# Substitutions in a minibinder against a DUF985 domain-containing protein

The target, a DUF985 domain-containing protein from Gammaproteobacteria: MKHYQHWIDHLQLTPHPEGGYYRRIYESKHPIQTDNGKRHSATAIQFLLTSGDFSAWHRIKSDELWFYQQGCPLVIRSINSAGELSETYLGAEHELTACVSANTWFCSEPITAKPSDYSLVSCMVTPGFDFADFEMGKKEQLAAHYPKHTALINRLCRD

The starting minibinder: QKKSAAEKALEELYEEVQERNRAARKKLFEARQSGASGDEIDRIKAAIKALNRLIIMIWRLILKFHQ

This is the structural model for those sequences.
């Protein structure tokens, strides 16, 4: 497996505040009207998580499809409206695709063996990404709402 | 609902910084391929590091508009 810096350079990825590195690779030229304003019908990114990093708890007002591309397996953890935790594993020997439904709190992290390891995915958001639809999780607020998952929340938030 | 002029300006600045980051990474690749001096490579790396910090800072400013 190549060092994660190879993909950051090759794909021209930049840091994401939730964690990892990304680049927007697609924006549909077909606008749609939503309750929160006009959006591209879909947007997509390439997303890379390095060893020891994670995509912090967050939610968006759109569905997000995750497509495994290369590297180590990655776990997506989500909390449904009833407060139940789910885990989906993406990887060459796991699921190749997952969908996180709109308004669902979720996070992810790679399952790595070496410091140079990574997980590389593509993510599609529909309706397309807008900053106004995106919310980072905050430890105190999220743990107060889902106290059964306090340890995971505290470990995988960025505040 | 409609975005303010300030919010739109931040989103435009974000896209400009992203474009400059891509250009700097392309410049770094070309410098390595041409055997540029270590000083030139270090200068380009420093520019990329600064642009990465700007990307994160602008994200945080935009998010404060909505959170």
């Amino acid at each position: 497996m190549k060092h994660y810096q190879h993909w950051i350079d090759h794909l021209q990825l930049t840091p994401h505040p939730e964690g990892g590195y990304y680049r927007r690779i697609y924006e549909s030229k077909h606008p749609i009207q939503t309750d929160n304003g006009k959006r591209h019908s879909a947007t997509a990114i390439q997303f890379l998580l390095t060893s020891g990093d994670f995509s912090a708890w967050h939610r968006i007002k759109s569905d997000e499809l995750w497509f495994y591309q290369q590297g180590c397996p990655l776990v997506i953890r989500s909390i449904n409206s009833a407060g139940e935790l789910s885990e989906t594993y993406l990887g060459a020997e796991h699921e190749l695709t997952a969908c996180v439904s709109a308004n669902t709190w979720f996070c992810s992290e790679p399952i790595t063996a070496k410091p140079s390891d990574y997980s590389l995915v593509s993510c599609m958001v529909t309706p397309g990404f807008d900053f106004a639809d995106f919310e980072m999780g905050k430890k105190e607020q999220l743990a107060a709402h889902y106290p059964k998952h306090t340890a995971l929340i505290n470990r995988l938030c960025r505040d | 609902q409609k975005k303010s002029a300030a919010e739109k300006a931040l989103e435009e600045l974000y896209e400009e910084v992203q474009e400059r980051n891509r250009a700097a990474r392309k410049k770094l690749f070309e410098a390595r391929q041409s055997g540029a001096s270590g000083d030139e490579i270090d200068r380009i790396k420093a520019a990329i590091k600064a642009l990465n910090r700007l990307i994160i800072m602008i994200w945080r400013l935009i998010l404060k508009f909505h959170q």

All structures and binding outcomes here are computed predictions, with no experiment behind them.

## Trial 1: E11K/Q18I/I55E

With E11K/Q18I/I55E, the binder's predicted hold on the target loosens. K11 removes a like-charge pairing with target D130 and still rests on F131. However, I18 cannot make the glutamine's hydrogen bonds to target T14 and Y22, and E55 brings a charge to T14, albeit with a new hydrogen bond. Salt bridges to target D9 and D130 also disappear, so the losses probably outweigh any relief.

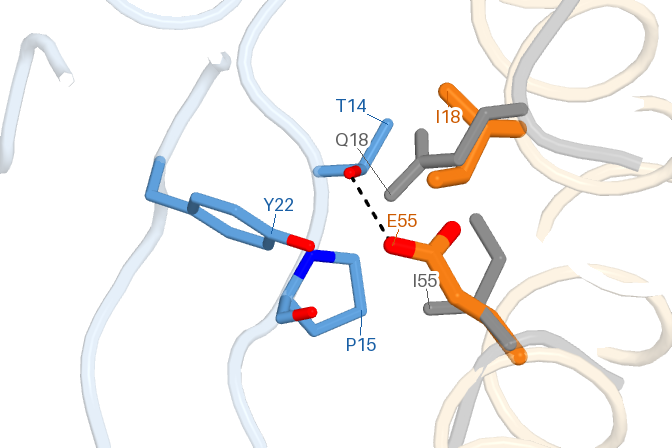
I55E and Q18I near target T14, P15 and Y22, with old side chains gray, new ones orange and target residues blue. Dashes in these pictures mark polar contacts in a single prediction; a bond that most other predictions lack is treated as absent in the text.

## Trial 2: W59H/R60Y

The W59H/R60Y form is predicted to perform far worse than the starting design. Binder W59, on helix 2, spans target H16, P17, F129, F131 and F134 and hydrogen bonds to Y22, while binder R60 has no stable partner. The variant cannot be placed reliably, but histidine is plausibly too small and polar for this largely aromatic patch.

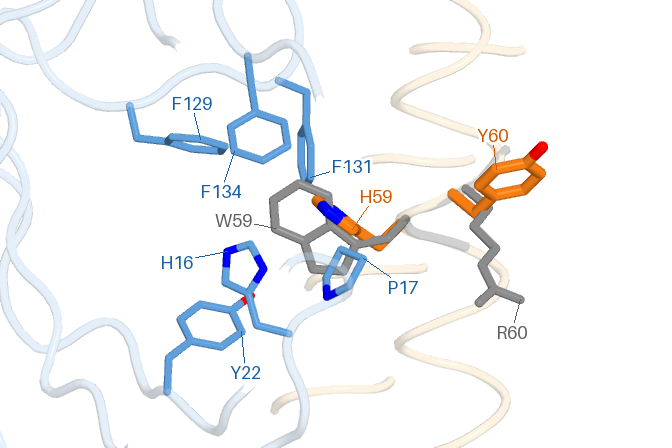
W59H and R60Y laid onto the earlier pose, with target H16, P17, Y22, F129, F131 and F134.

## Trial 3: R22V/W59H

R22V/W59H is strongly unfavorable in the prediction. Along with the tryptophan, it replaces binder R22, which lies against target Q12 and makes a backbone hydrogen bond to it. No dependable binding geometry emerges. The recurring loss of the indole is the main suspect.

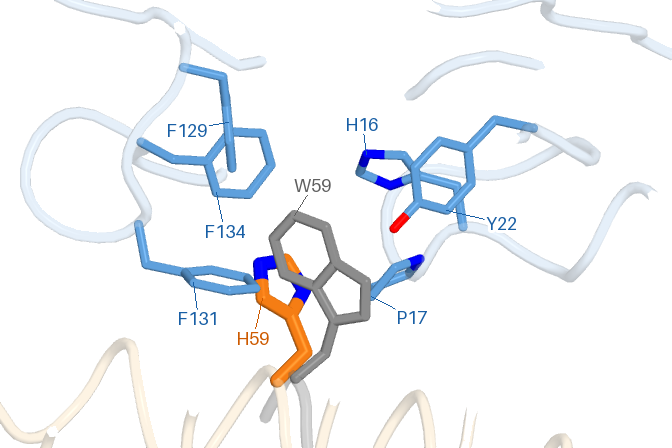
W59H with target H16, P17, Y22, F129, F131 and F134.

## Trial 4: E11A/I55S

For E11A/I55S, computed binding is greatly weakened relative to the starting design. Binder E11 leans on target F131, and binder I55 on target T14. Shortening both may remove too much packing, even with the repulsion from target D130 gone, though the variant's position is too uncertain to read new contacts.

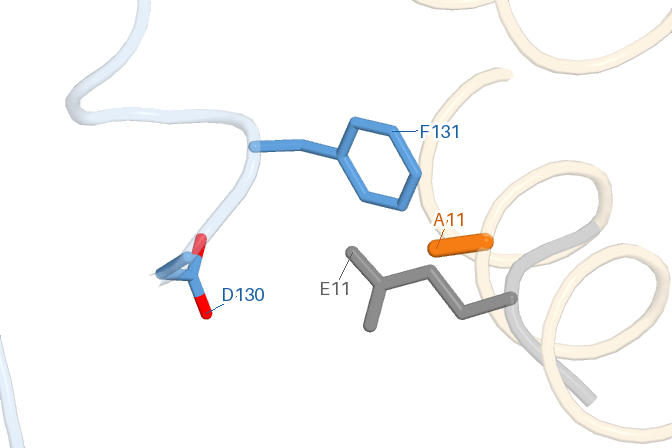
E11A beside target D130 and F131.

## Trial 5: E7R/H66N

With E7R/H66N, the modelled hold tightens. Binder E7 has no lasting contact, whereas R7 reaches target F131 and A132, and its positive charge should suit the nearby D130. Binder N66 keeps the histidine's contact with target A132 and adds hydrogen bonds to the backbone of F131 and F134, a job well suited to a small amide. Either substitution could drive the gain, and both carry forward in the best design so far.

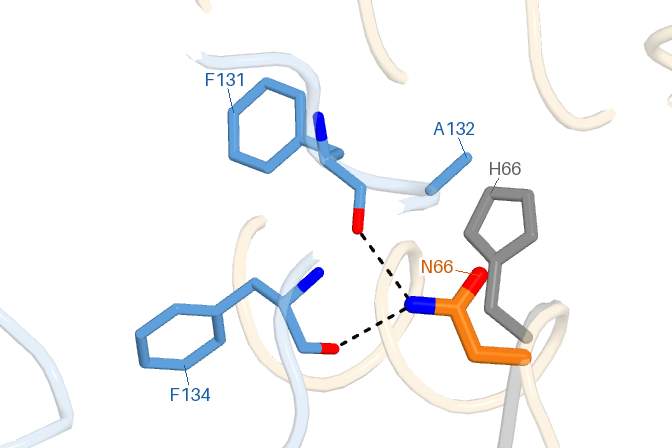
H66N beside target F131, A132 and F134.

## Trial 6: Y14L/N21E/L63E

The Y14L/N21E/L63E form is expected to bind far worse than the best design so far. L14 loses the tyrosine's hydrogen bond to target Y22 and its packing on F131. E63 only grazes target F134, a nonpolar ring better matched by leucine. The binder shifts, and new contacts from its E21 to target P15 and Y21 apparently fail to compensate.

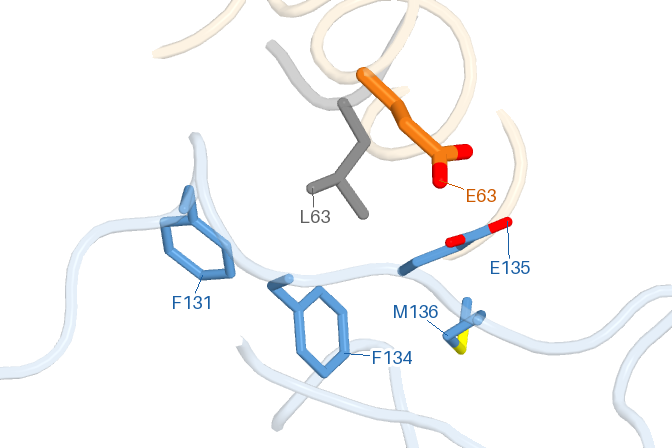
L63E with target F131, F134, E135 and M136.

## Trial 7: E11I/I56Q/N66S

E11I/I56Q/N66S is computed to be highly unfavorable. I11 still meets target F131, but Q56 reaches only P17 of the target P15, H16 and P17 stretch that isoleucine covers. S66 stays against target A132 without the asparagine's hydrogen bonds to the backbone, probably because serine is too short.

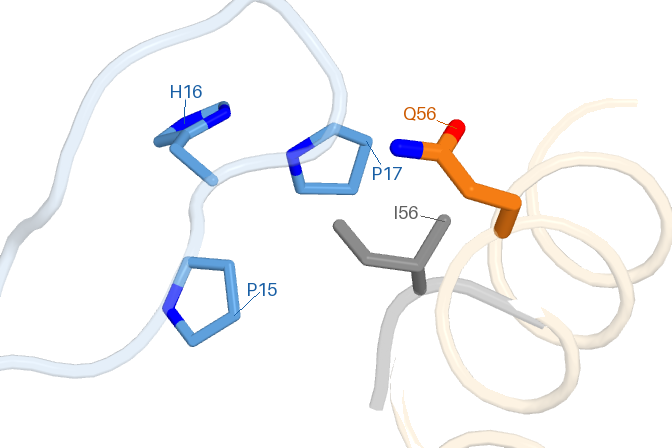
I56Q against target P15, H16 and P17.

## Trial 8: I55L/Q67M

For I55L/Q67M, predicted binding is about unchanged. Leucine sits on target T14 as isoleucine does, and the binder's last residue only brushes target K138 in either form. A few contacts from binder R32 and W59 drop out at no apparent cost. Neither substitution is kept.

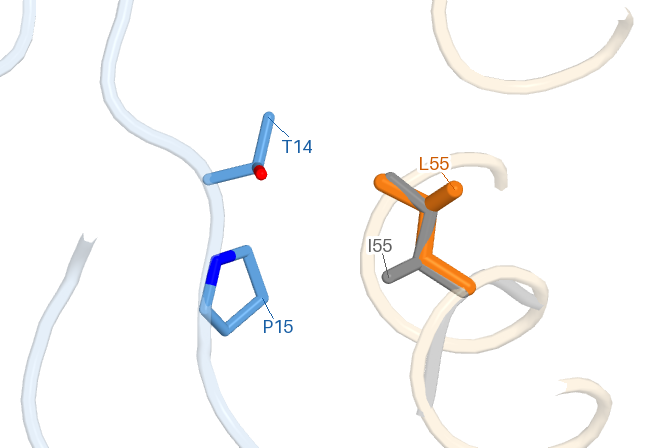
I55L beside target T14 and P15.

## Trial 9: Q18K/I56K

With Q18K/I56K, the predicted hold loosens sharply. K18 trades the glutamine's hydrogen bond and packing at target T14 for similar contacts at Y22. K56 gives up the fit along target P15 to P17, scarcely reaching the latter. As with I56Q, a flexible polar side chain seems a poor cover for proline rings, though neither is tested alone.

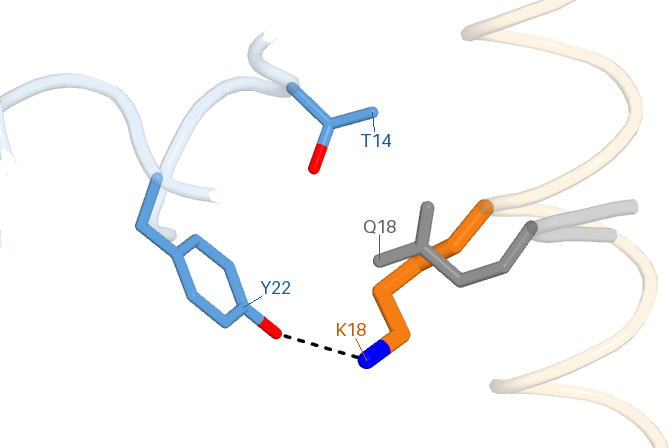
Q18K with target T14 and Y22.

## Trial 10: Y14W/N21G/L63V

In the model, Y14W/N21G/L63V performs far worse than the best design so far. The original residues touch target Y22, F131, T14 and F134, and the variant finds no convincing placement. Tryptophan lacks the tyrosine hydroxyl, glycine tends to destabilize helices and valine has less reach than leucine, so any of them might contribute.

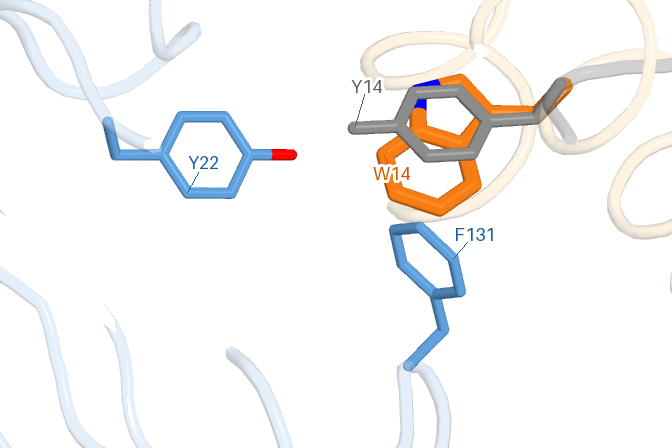
Y14W with target Y22 and F131.

## Trial 11: N21D/R32K/Q67L

N21D/R32K/Q67L comes out as unfavorable for predicted binding. D21 only skims target L13, T14 and P15, where asparagine sits against T14. K32 keeps its charge yet loses the salt bridge to target D9, suggesting that arginine's reach matters. L67 gives up only a marginal contact with target K138.

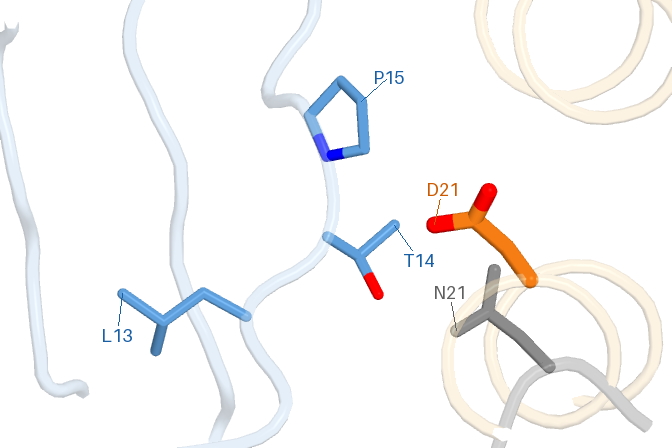
N21D near target L13, T14 and P15.

## Trial 12: R22Y/R25Q/F29K

For R22Y/R25Q/F29K, computed binding improves on the best design so far. Binder R22 by now hardly reaches target Q12, whereas the new tyrosine makes a backbone hydrogen bond to Q12 and lies against target T14 and R23. A neutral ring is plausibly a better neighbor for that arginine than another positive charge.

Binder Q25 preserves the packing on target Q12 and the hydrogen bond to the L13 backbone, while binder position 29 has no steady partner either way. The contacts point to the tyrosine without isolating it. All three substitutions carry forward, joining E7R/H66N.

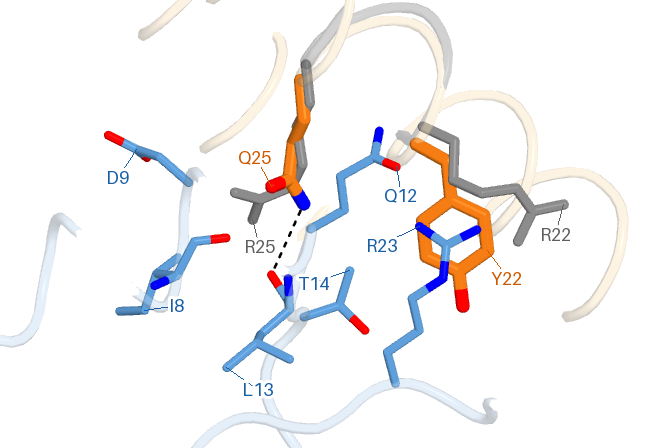
R25Q and R22Y with target I8, D9, Q12, L13, T14 and R23.

## Trial 13: Y22V/K26R

With Y22V/K26R, the modelled hold loosens. Valine touches target Q12 but loses the backbone hydrogen bond and the ring's contacts with T14 and R23. Binder position 26 stays at the fringe of target Q12, so the missing ring is the likelier cause.

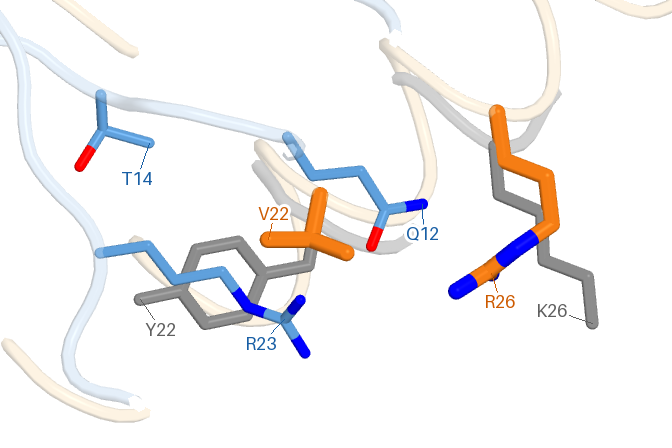
Y22V and K26R near target Q12, T14 and R23.

## Trial 14: Y22V/A47E/W59H

The Y22V/A47E/W59H form is predicted to fare far worse than the best design so far. H59 retains target H16, P17 and F131 but loses target Y22, F129 and F134. V22 again reaches only target Q12, and binder position 47 makes no stable contact. Shrinking two aromatic residues together probably compounds the damage.

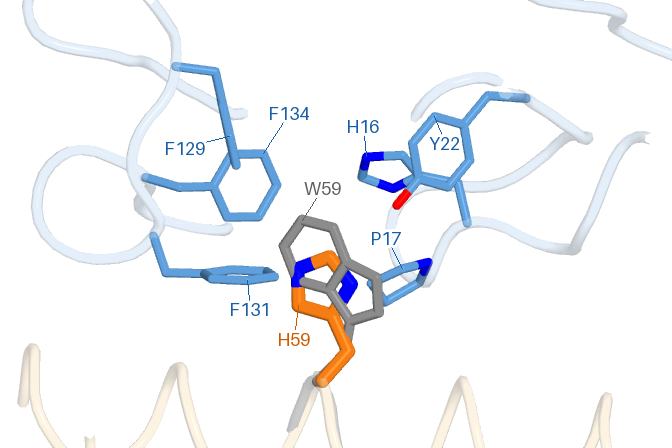
W59H among target H16, P17, Y22, F129, F131 and F134.

## Trial 15: N52K/W59H

N52K/W59H is very unfavorable in the model. Binder N52 normally rests on target P15, next to the tryptophan's patch, so both substitutions disturb the same region. With no trustworthy pose for the variant, the contacts cannot apportion the loss.

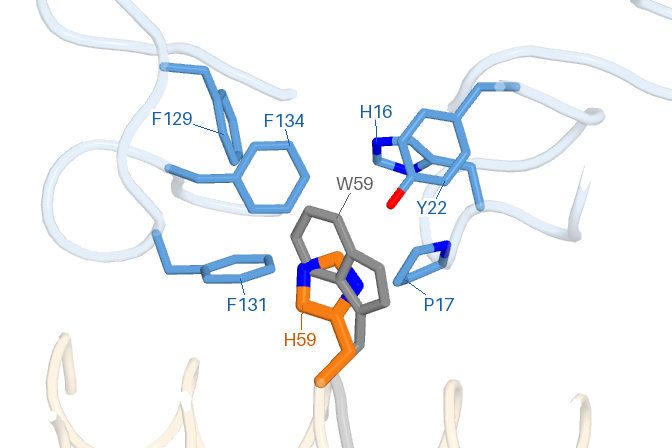
W59H alongside target H16, P17, Y22, F129, F131 and F134.

## Trial 16: R20E/W59H

For R20E/W59H, predicted binding is weakened relative to the best design so far. H59 again misses target Y22, F129 and F134, but here it hydrogen bonds to H16. That may soften the loss compared with the other W59H variants. Binder position 20 has no steady contact before or after, leaving its role unexplained.

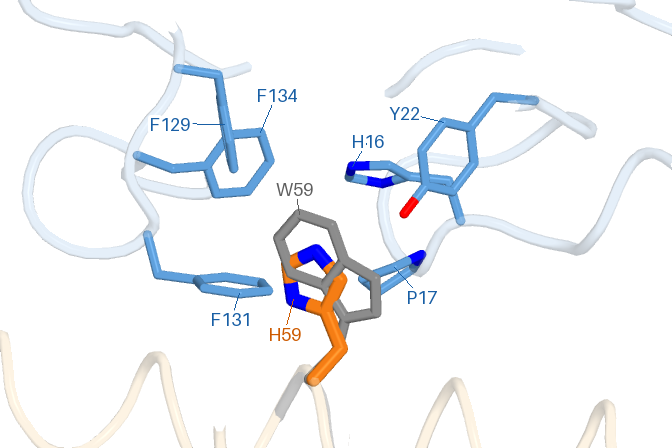
W59H near target H16, P17, Y22, F129, F131 and F134.

## Trial 17: N21S/Y22W/L63I

With N21S/Y22W/L63I, the expected hold loosens greatly. W22 engages target Q12 and R23 but lacks the tyrosine's contact with T14. S21 scarcely reaches that threonine, and binder Q18 stops packing against it too. Since I63 still meets target F134, poorer coverage of T14 by helix 1 is a reasonable explanation, although binder I55 regains contact there.

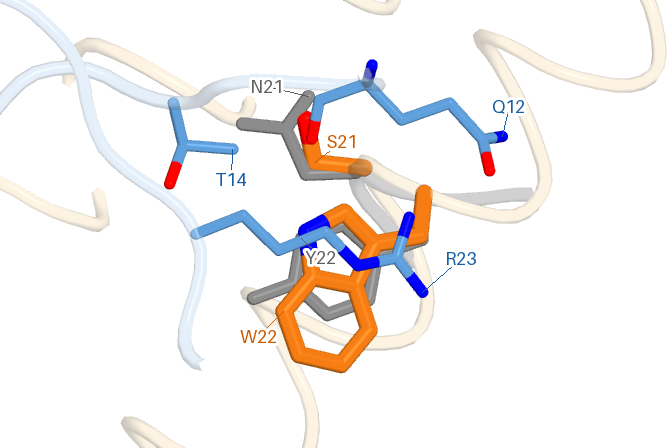
Y22W and N21S with target Q12, T14 and R23.

## Trial 18: W59H/R60Y

On this newer background, W59H/R60Y is computed to perform far worse than the best design so far. Y60 gains packing on target P17 and a hydrogen bond to its backbone, but H59 keeps only target P17 and F131. An extra contact next door apparently cannot replace the indole's broad coverage.

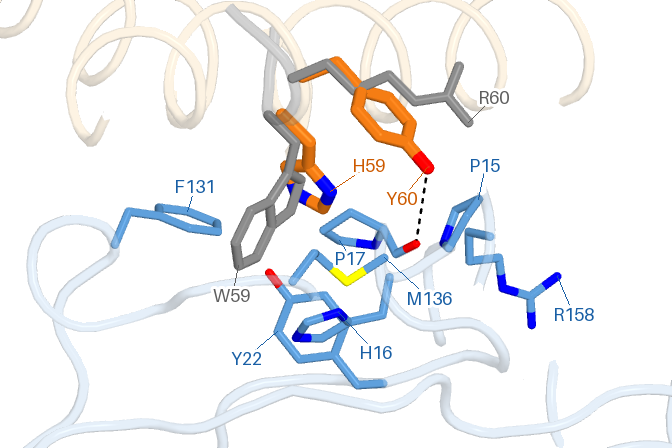
W59H and R60Y with target P15, H16, P17, Y22, F131, M136 and R158.

## Trial 19: R7G/K26I/L63F

R7G/K26I/L63F is predicted to be strongly unfavorable. G7 loses the arginine's salt bridge to target D130 and its contact with A132, and may weaken the helix. I26 remains marginal at target Q12. F63 adds target M136 to its F134 contact, yet hydrogen bonds from binder W59 to target Y22 and from binder N66 to the target F134 backbone vanish, perhaps through crowding.

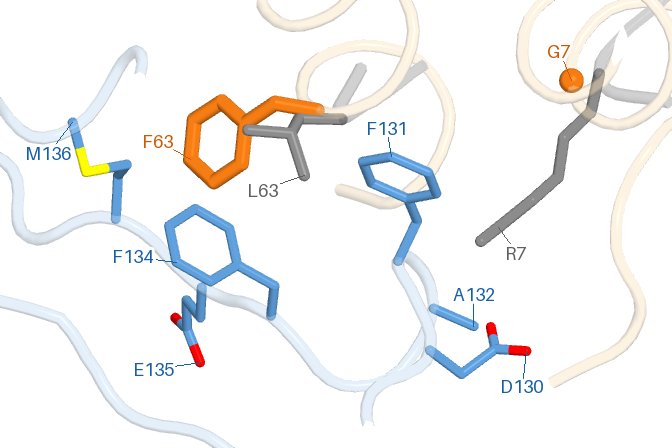
L63F and R7G with target D130, F131, A132, F134, E135 and M136.

## The resulting design

The best design overall comes from trial 12 and carries E7R/R22Y/R25Q/F29K/H66N. It is predicted to bind far better than the start, with a confidently modelled interface.

Its sequence: QKKSAARKALEELYEEVQERNYAAQKKLKEARQSGASGDEIDRIKAAIKALNRLIIMIWRLILKFNQ

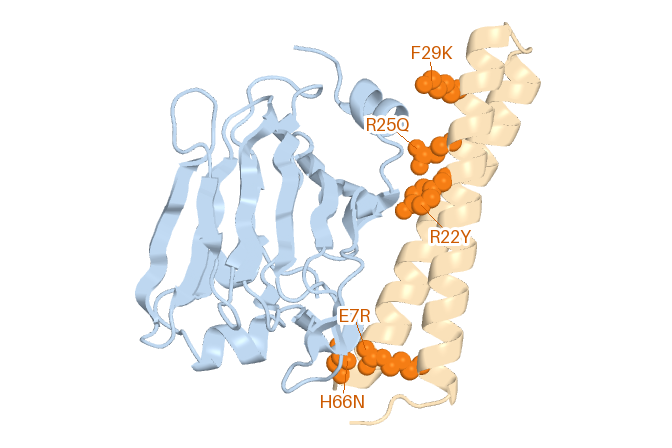
The whole final complex, with the target pale blue, the binder pale orange and side chains that differ from the start as orange spheres.

## What this target wants from a binder

Every trial combines substitutions, so preferences at single positions are inferences. On helix 2, the predictions favor a hydrophobic center: W59 bridging target H16, P17, Y22, F129, F131 and F134, I56 covering target P15 to P17, I62 on target F131 and L63 on target F134. Small amides flank it, with binder N52 on target P15 and binder N66 bonding to the target backbone. Binder position 55 appears to accept either isoleucine or leucine.

On helix 1, they favor tyrosine at 14 for target Y22 and F131, and tyrosine at 22 for target T14 and R23. The amides of binder Q18, N21 and Q25 suit the target stretch from Q12 to T14. Positive side chains serve both ends, with binder K3 and R7 at target D130 and binder R32 at target D9.

Above all, the predictions disfavor histidine at binder position 59, which loses in every combination tried. They also go against variants with polar residues at 56, glycine in helix 1, or replacements for the binder's Y14, Q18, N21, Y22 or L63. In both predicted gains, new contacts form around the edge while the hydrophobic center stays in place.